# Designing a minibinder against a DUF177 domain-containing protein

The target, a DUF177 domain-containing protein from Alkaliphilus: MNIDLGALKREKKSQLDLDFLLNLDTINYYGDEILLPNPFSVKGKLYIMNDKVFLTSDINTVMEVNCSRCLKPFTYQFSSKVNAELVNEELYEEEEDEDPGDIILYHNNIIDLAEIIKDNIFMNIPIQTLCDRDCKGICAKCGIDLNEEQCRCNLDKNEEEKVIDPRLAKLKELL

The starting binder: GINYAAMSPEDIRQLAMAEALKDFKKKFGSPLDRANVTPEEYKEILRILKKLLRLFKRKRSRQ

Co-folded model of the target and the binder:
């Protein structure tokens, strides 16, 4: 989805309201394809103020994921925000102290909105998804759900082991 | 070496995340060796990732 800033100026518009659905189908997360069957709701605005261009957006979807500790499926509510100034790449001078999240570059007077939203989604998909903040997980030896029972595997003096989410295991291989 | 112009936007995202985690690991140790990533560690990984995404996208566009 491309927004032509030249066209906005010719139409004398200082604001464009955003309300659309973005369907990604999948996202590649360190060699694993994560299925994203629900579209992302994108609501916000692009606006021009004092010759600067700004983008604000709320991004939401519902995901079906597996808990990183107990591996059981659950419904995860994804929510993220974009708050950025859009700056022409040819005019931009890098500043060492700048917060990198506040500036997004564009060129040719074209805002590639879909790519901006995809980048934000990619950055904000959590590395770990938990069905409960205090989830105890599954015993690595016998597979019992430690949220529901205490297994006999932990009666030994051995250190506790945790089952690793496949996404985290794949990430470790890349490092 | 890297031919950024030949990389897809998804390839750029993957490269930026890999490099952000390597940079984080050099400074603070690997967060993946622990059961949980702290909110502060996650915020720092995100900061580095945003910076690298911007850098690599500029390299790709300046081909």
């Amino acid at each position: 989805m491309n927004i032509d800033l030249g066209a906005l100026k010719r139409e004398k518009k200082s604001q464009l309201d955003l309300d659309f659905l973005l369907n990604l189908d999948t996202i590649n997360y360190y060699g694993d394809e994560i299925l994203l069957p629900n579209p992302f709701s994108v609501k916000g605005k692009l606006y021009i103020m004092n010759d600067k261009v700004f983008l604000t957006s709320d991004i939401n979807t519902v995901m079906e994921v597996n808990c990183s500790r107990c591996l059981k499926p659950f419904t995860y509510q994804f929510s993220s925000k974009v708050n950025a100034e859009l700056v022409n790449e040819e005019l931009y001078e890098e500043e060492e102290d700048e917060d990198p999240g506040d500036i997004i570059l564009y060129h040719n007077n074209i805002i590639d909105l879909a790519e901006i939203i995809k980048d934000n989604i990619f950055m904000n998909i959590p590395i770990q998804t938990l069905c409960d903040r205090d989830c105890k997980g599954i015993c690595a030896k016998c597979g019992i759900d430690l949220n529901e029972e205490q297994c006999r595997c932990n009666l030994d003096k051995n250190e506790e082991e945790k089952v690793i989410d496949p996404r985290l295991a794949k990430l470790k291989e890349l490092l | 070496g890297i031919n950024y112009a030949a990389m897809s936007p998804e390839d750029i995202r993957q490269l930026a995340m890999a490099e952000a985690l390597k940079d984080f690991k050099k400074k603070f140790g690997s967060p993946l060796d622990r059961a949980n990533v702290t909110p502060e560690e996650y915020k720092e990984i995100l900061r580095i990732l945003k910076k690298l995404l911007r850098l690599f996208k500029r390299k790709r566009s300046r081909q």

All structures and binding outcomes here are computed predictions rather than measurements.

## Design 1: M17L

In the binder's first helix, M17 rests against target Y30 and F122. Would M17L tighten or loosen the predicted grip on the target?

Neither, likely. Leucine meets the same two aromatic rings, which suggests that either aliphatic side chain suits this hydrophobic patch. The starting binder remains the best design so far.

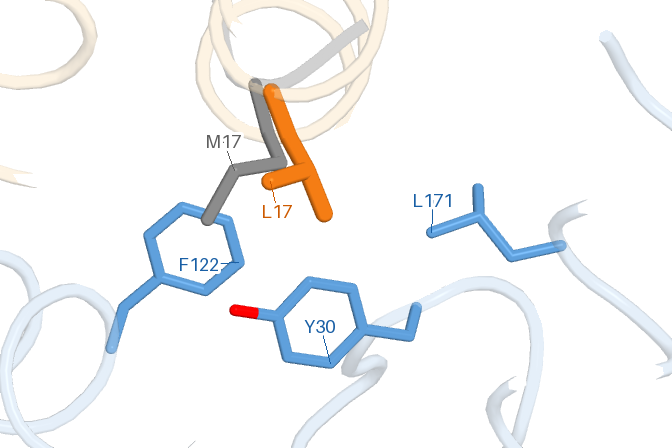
M17L beside target Y30, F122 and L171, with the old side chain gray, the new one orange and target residues blue. The close-ups each come from a single predicted structure, whose polar contacts are dashed; some don't hold up in repeat predictions, and the text doesn't count them.

## Design 2: Q14S/L32D

First-helix Q14 hydrogen bonds to the target backbone at N28 and Y30 and touches F122. In the binder's loop, L32 lies against target L171, K172 and L175. Would the binder be expected to bind better or worse after Q14S/L32D?

Neither: predicted binding is similar. S14 only grazes target N28 and D32 has no lasting partner, while binder R54 and R58 gain contacts with target I103 and Y92, respectively. The lost interactions seem dispensable or offset. Neither substitution is kept.

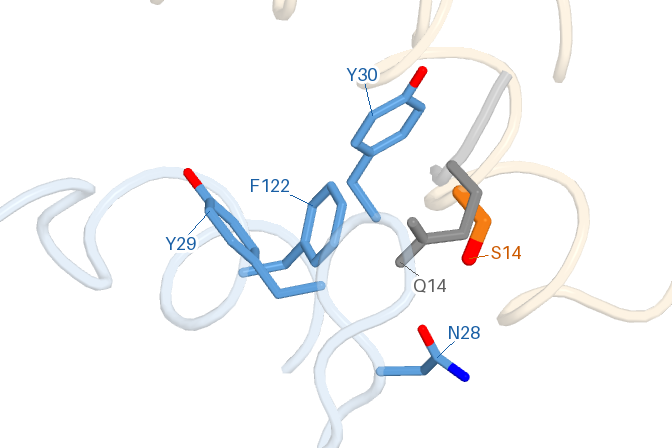
Q14S beside target N28, Y29, Y30 and F122.

## Design 3: Q14L/Y42L

Binder Q14 bonds to the target backbone at N28 and Y30. Y42, in the binder's second helix, does so at target M123 and also touches I127. How does Q14L/Y42L affect predicted recognition of the target?

Recognition looks essentially the same, and the pair is left behind. The leucines touch target N28 and I127, respectively, without those hydrogen bonds. Exposed bonds compete with water, which may be why they are not missed.

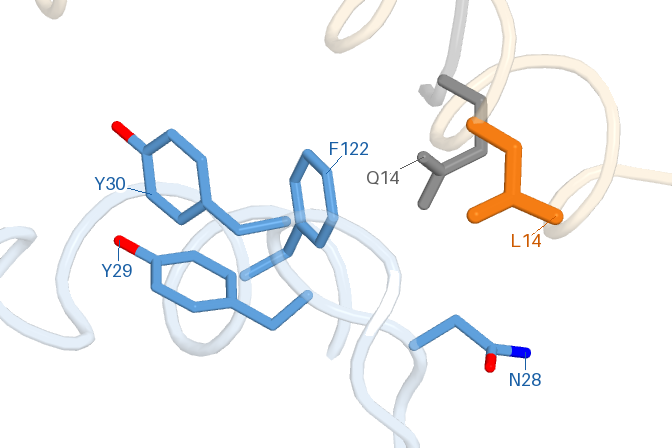
Q14L with target N28, Y29, Y30 and F122.

## Design 4: D33F/R47K

Binder loop residue D33 brushes target K172, and second-helix R47 leans on target P100. Will D33F/R47K let the modelled binder engage the target more strongly?

No, far less strongly in the prediction, so both are dropped. The binder can no longer be placed reliably, leaving no contacts to explain the result. An exposed phenylalanine might disturb the loop, but either substitution could be responsible.

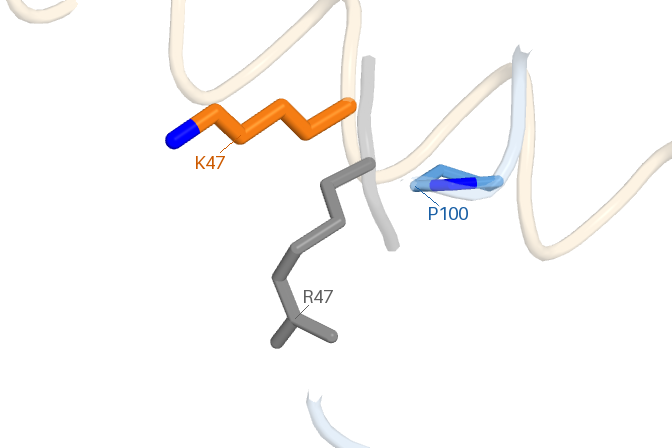
R47K with target P100.

## Design 5: N36D

In the binder's loop, N36 hydrogen bonds to target R69. Would N36D tighten or loosen the computed grip?

Probably neither. Aspartate forms a salt bridge with that arginine, but the cost of stripping water from the charges may cancel the added attraction. N36 stays.

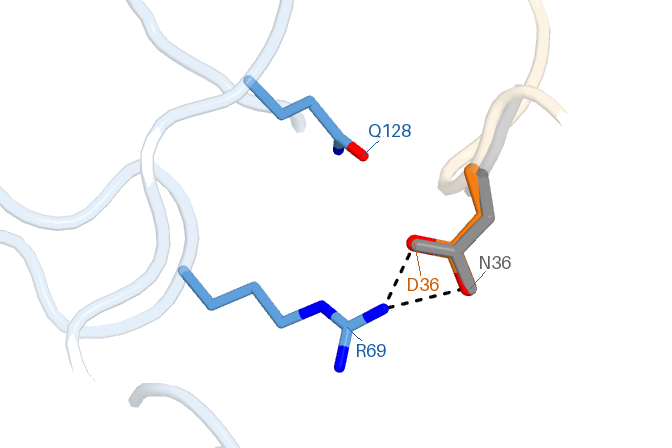
N36D near target R69 and Q128.

## Design 6: K25L/L32F

First-helix K25 has no consistent target partner, while binder L32 contacts target L171, K172 and L175. Would predicted binding be better or worse after K25L/L32F?

Worse, apparently, and the pair is discarded. L25 scarcely reaches target L175, and F32 adds target L168 to the leucine's partners. Binder K22 gains target L175, while binder R47 loses target P100. These contacts do not clearly explain the decline, and neither substitution is tested alone.

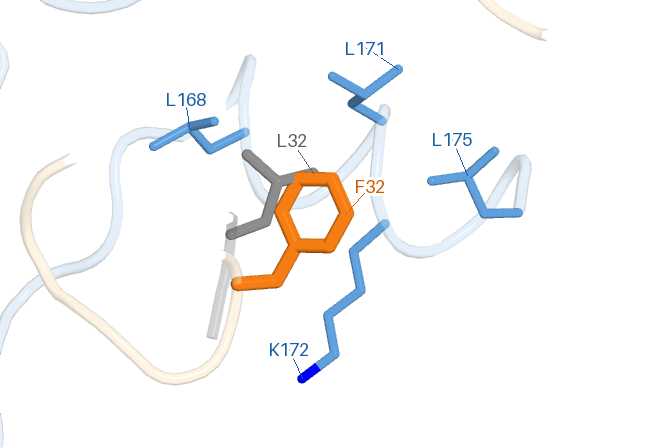
L32F with target L168, L171, K172 and L175.

## Design 7: R54M

Second-helix R54 lies against target Y92, P100 and L105, with a hydrogen bond to Y92 and a salt bridge to E94. What does R54M do to predicted recognition?

Recognition improves, making this the best design so far. Methionine gives up both polar links, keeps the packing and adds target I103. This part of the target is largely hydrophobic, so a flexible nonpolar side chain probably fits it better than a charged one, even one with a salt bridge.

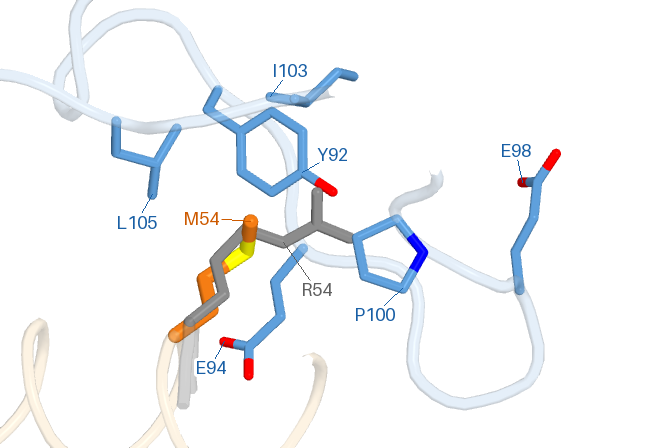
R54M among target Y92, E94, E98, P100, I103 and L105.

## Design 8: P9N/E10D

Early in the binder's first helix, P9 touches target E115 and E10 skims target N28. Will adding P9N/E10D to R54M let the modelled binder engage more strongly?

Yes, more strongly by prediction, and this becomes the best design so far. N9 adds a hydrogen bond to target E115, which proline cannot donate, while D10 has no steady partner. In the binder's loop, R34 gains bonds to target D32 and Q128, and A35 to target R69. The benefit could be local or come from the loop, and it belongs to the pair.

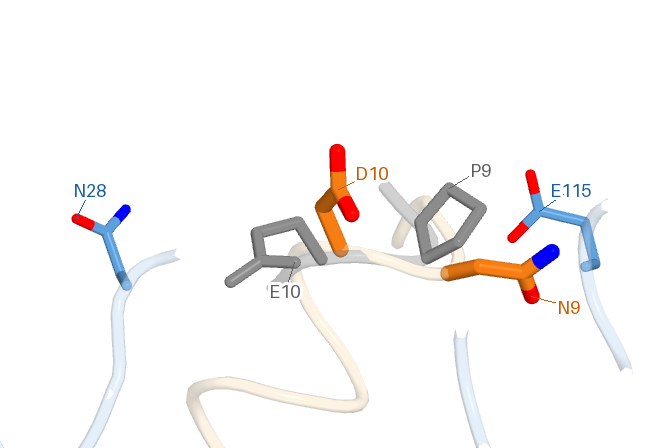
P9N/E10D with target N28 and E115.

## Design 9: A35R

Binder loop residue A35 uses its backbone to hydrogen bond with target R69 and Q128. Would A35R tighten or loosen the predicted grip?

Neither, it seems. Arginine retains both bonds and also lies against target R69. Since the backbone supplies the bonds, the side chain may matter little. The substitution is not adopted in this step.

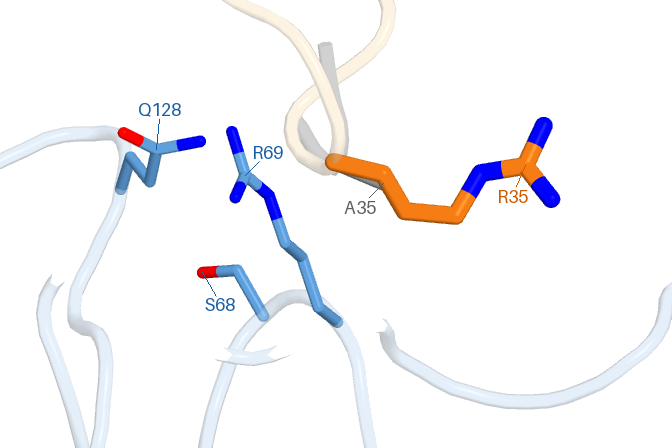
A35R beside target S68, R69 and Q128.

## Design 10: I45F

Second-helix I45 sits against target I127. Would the binder be expected to bind better or worse after I45F?

Neither, it should be similar in the model. Phenylalanine makes no lasting target contact, suggesting that the isoleucine contact contributes little. I45 is retained.

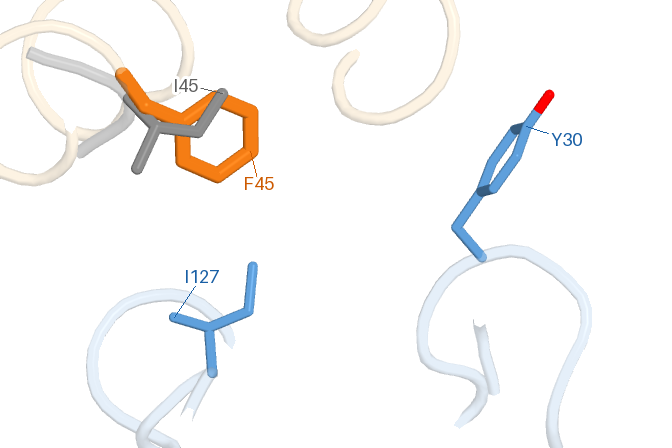
I45F with target Y30 and I127.

## Design 11: Y42R

Binder Y42 now rests on target P126 and I127 and hydrogen bonds to the latter's backbone. What is the effect of Y42R on predicted recognition?

Recognition appears unchanged, and arginine is not kept. It touches target I127 but loses the other interactions. As in design 3, the tyrosine's ring and hydroxyl seem unnecessary.

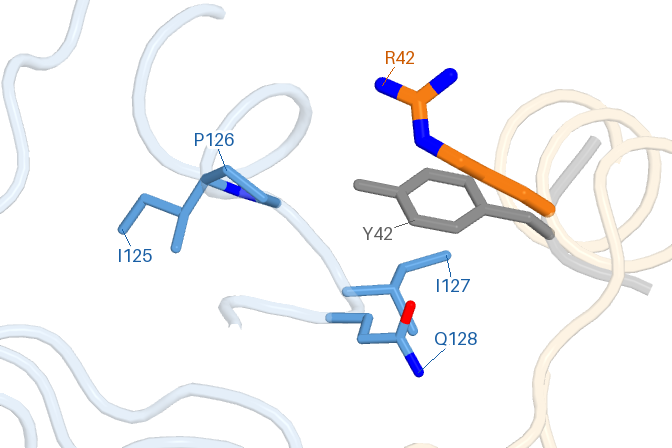
Y42R near target I125, P126, I127 and Q128.

## Design 12: L49Y/L53I

Midway along the binder's second helix, L49 meets target F122 and M123, and L53 meets target D119 and M123. Will L49Y/L53I let the modelled binder engage more strongly?

No, predicted engagement is far weaker, so both leucines stay. Y49 keeps the same partners, but I53 loses steady contact with the target. Tyrosine may be too bulky or polar here, or isoleucine, which branches closer to the backbone, may fit poorly against the target helix. Their effects cannot be separated.

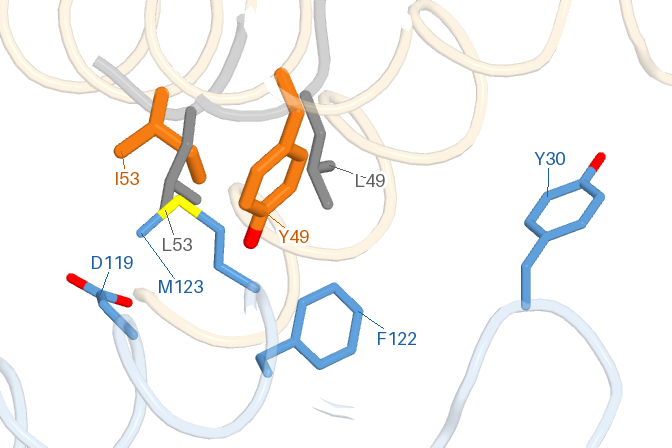
L49Y/L53I with target Y30, D119, F122 and M123.

## Design 13: N9R/K50L

Binder N9 hydrogen bonds to target E115. Second-helix K50 bonds to the target's G101 backbone, forms a salt bridge with D102 and touches M123. Would N9R/K50L tighten or loosen the computed grip?

Loosen it greatly, and the pair is rejected. R9 touches target E115 without the hydrogen bond, and L50 lies against target P100, G101 and M123 without the lysine's polar links. Losing these bonds at either site, or both, plausibly explains the drop.

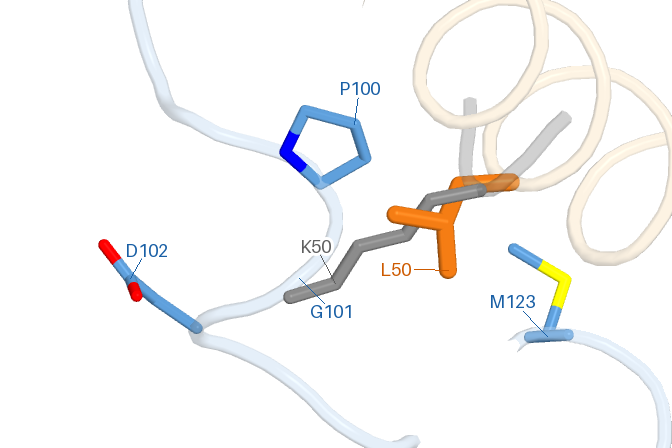
K50L beside target P100, G101, D102 and M123.

## Design 14: S61Y

Near the end of the binder's second helix, S61 hydrogen bonds to target E89. Would predicted binding be better or worse after S61Y?

About the same, so serine stays. Tyrosine trades the bond for packing against target E89 and H107, while binder R58 and R62 form salt bridges to that glutamate. The exchange may be roughly even.

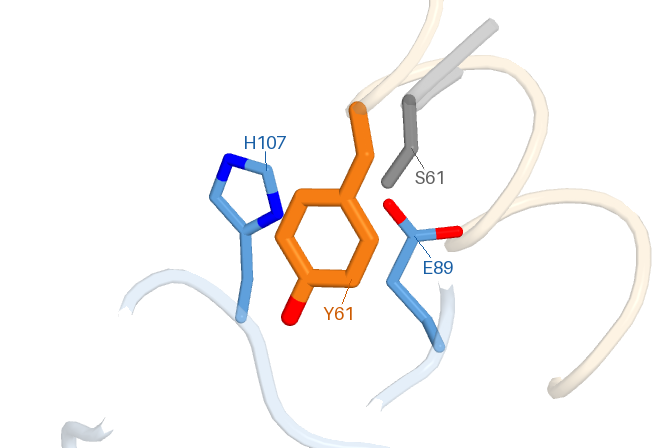
S61Y with target E89 and H107.

## Design 15: M17Y/R34I

Binder M17 contacts target Y30 and F122. Binder loop residue R34 lies on target Y30 and I127, forms a salt bridge with D32, and makes backbone-mediated hydrogen bonds with I127 and Q128. How does M17Y/R34I affect predicted recognition?

Recognition suffers, and neither is carried forward. Both new side chains keep their packing partners, but I34 loses the salt bridge and hydrogen bonds. A less firmly anchored loop is a reasonable explanation, though the larger ring at binder position 17 may contribute.

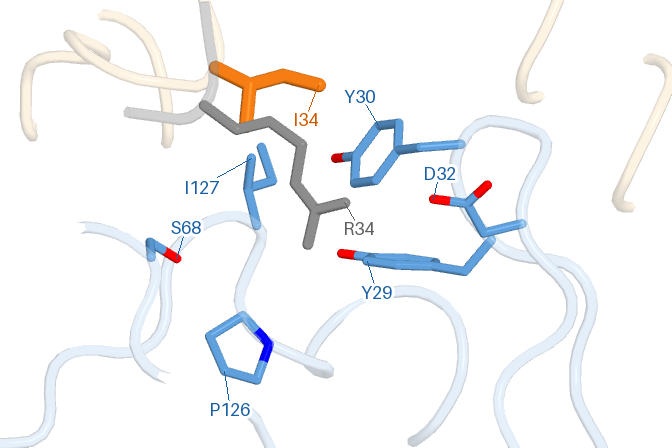
R34I among target Y29, Y30, D32, S68, P126 and I127.

## Design 16: L46I/S61R

In the binder's second helix, L46 only just reaches target M123, and S61 bonds to target E89. Will L46I/S61R let the modelled binder engage more strongly?

No, about as strongly by prediction, and the pair is set aside. I46 remains marginal, while R61 forms a salt bridge with target E89 and a hydrogen bond with target H107. Bonds at a potentially mobile helix end may be worth little.

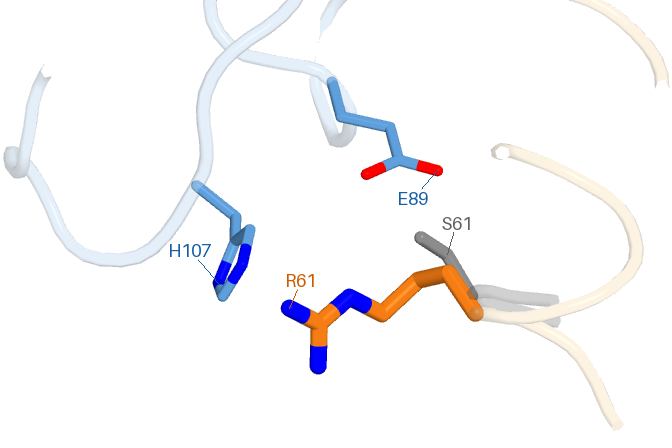
S61R beside target E89 and H107.

## Design 17: A35R/Y42D

Binder A35 bonds through its backbone to target R69 and Q128. Binder Y42 covers target P126 and I127 and bonds to the I127 backbone. Would A35R/Y42D tighten or loosen the predicted grip?

Tighten it, and both join the best design so far. R35 keeps the backbone bonds and rests on target R69, D42 merely grazes target I127, and binder L46 settles against target M123. Because A35R alone changes little in design 9, Y42D appears to matter, by itself or together with the arginine. The contacts do not show why.

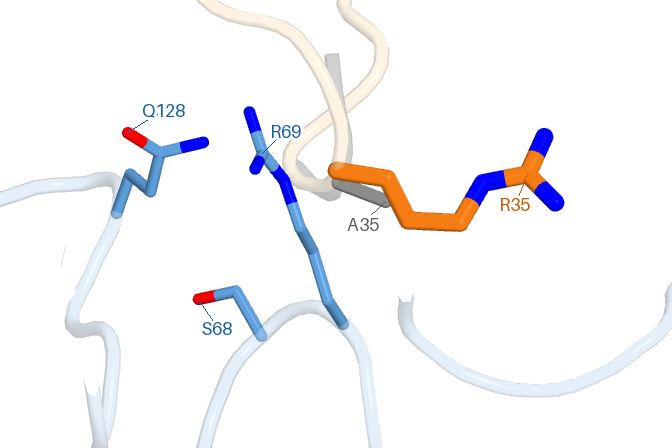
A35R with target S68, R69 and Q128.

## Design 18: S61H

Binder S61 still hydrogen bonds to target E89. Would the binder be expected to bind better or worse after S61H?

Neither, the prediction is similar, and serine is kept. Histidine touches target H107, while binder R58 and R62 pair with target E89. As with tyrosine and arginine, this helix end seems able to swap contacts with little consequence.

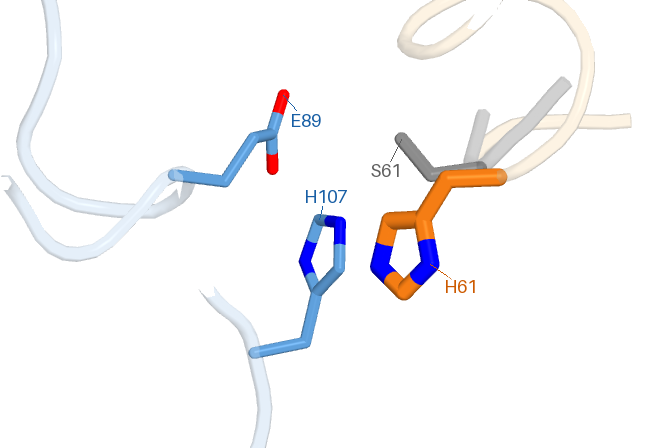
S61H near target E89 and H107.

## Design 19: R13K/M17F

First-helix R13 forms salt bridges with target E115 and D119 and touches F122. Binder M17 now rests on target Y29 and F122. What does R13K/M17F do to predicted recognition?

Recognition suffers, so both are dropped. K13 keeps the salt bridges and F17 adds target Y30, but binder R58 loses its hold on target Y92. Lysine may imitate arginine imperfectly, or the rigid ring may shift the binder. Both designs with an aromatic at binder position 17 fare worse, though neither isolates it.

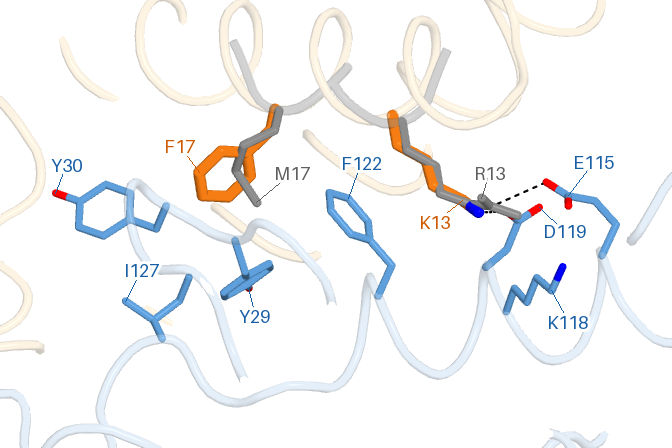
R13K/M17F with target Y29, Y30, E115, K118, D119, F122 and I127.

## What the predictions favor

The overall best is design 17, which carries P9N/E10D/A35R/Y42D/R54M and is predicted to bind far better than the starting binder.

Its sequence: GINYAAMSNDDIRQLAMAEALKDFKKKFGSPLDRRNVTPEEDKEILRILKKLLMLFKRKRSRQ

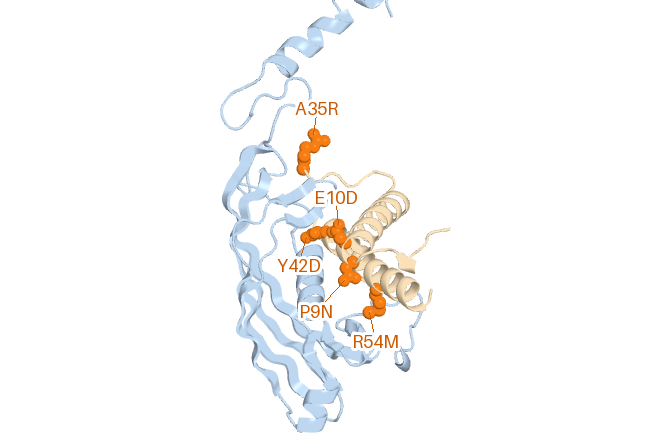
The whole final complex, with the target pale blue, the binder pale orange and side chains that differ from the start as orange spheres.

The predictions favor an aliphatic center: methionine or leucine at binder position 17 against target F122, and leucines at binder positions 49 and 53 against target M123. The clearest single lesson is methionine over arginine at binder position 54, facing target Y92, P100, I103 and L105.

Around that center, the favored design uses polar side chains. Binder N9, R13 and K57 meet the acidic patch of target E115 and D119, and binder K50 bonds to the target's G101 backbone. In the loop, binder R34 pairs with target D32, and the backbone of binder R35 holds target R69 and Q128. Binder positions 14, 36, 45 and 61 tolerate the alternatives tried, and position 42 needs no aromatic ring, with aspartate favored alongside R35.

The predictions argue against aromatic bulk at binder positions 17, 32, 33 and 49, isoleucine at 53, and nonpolar replacements for R34 or K50. Each warning comes from paired substitutions, so the accompanying changes, including N9R, R13K, K25L and R47K, also deserve caution.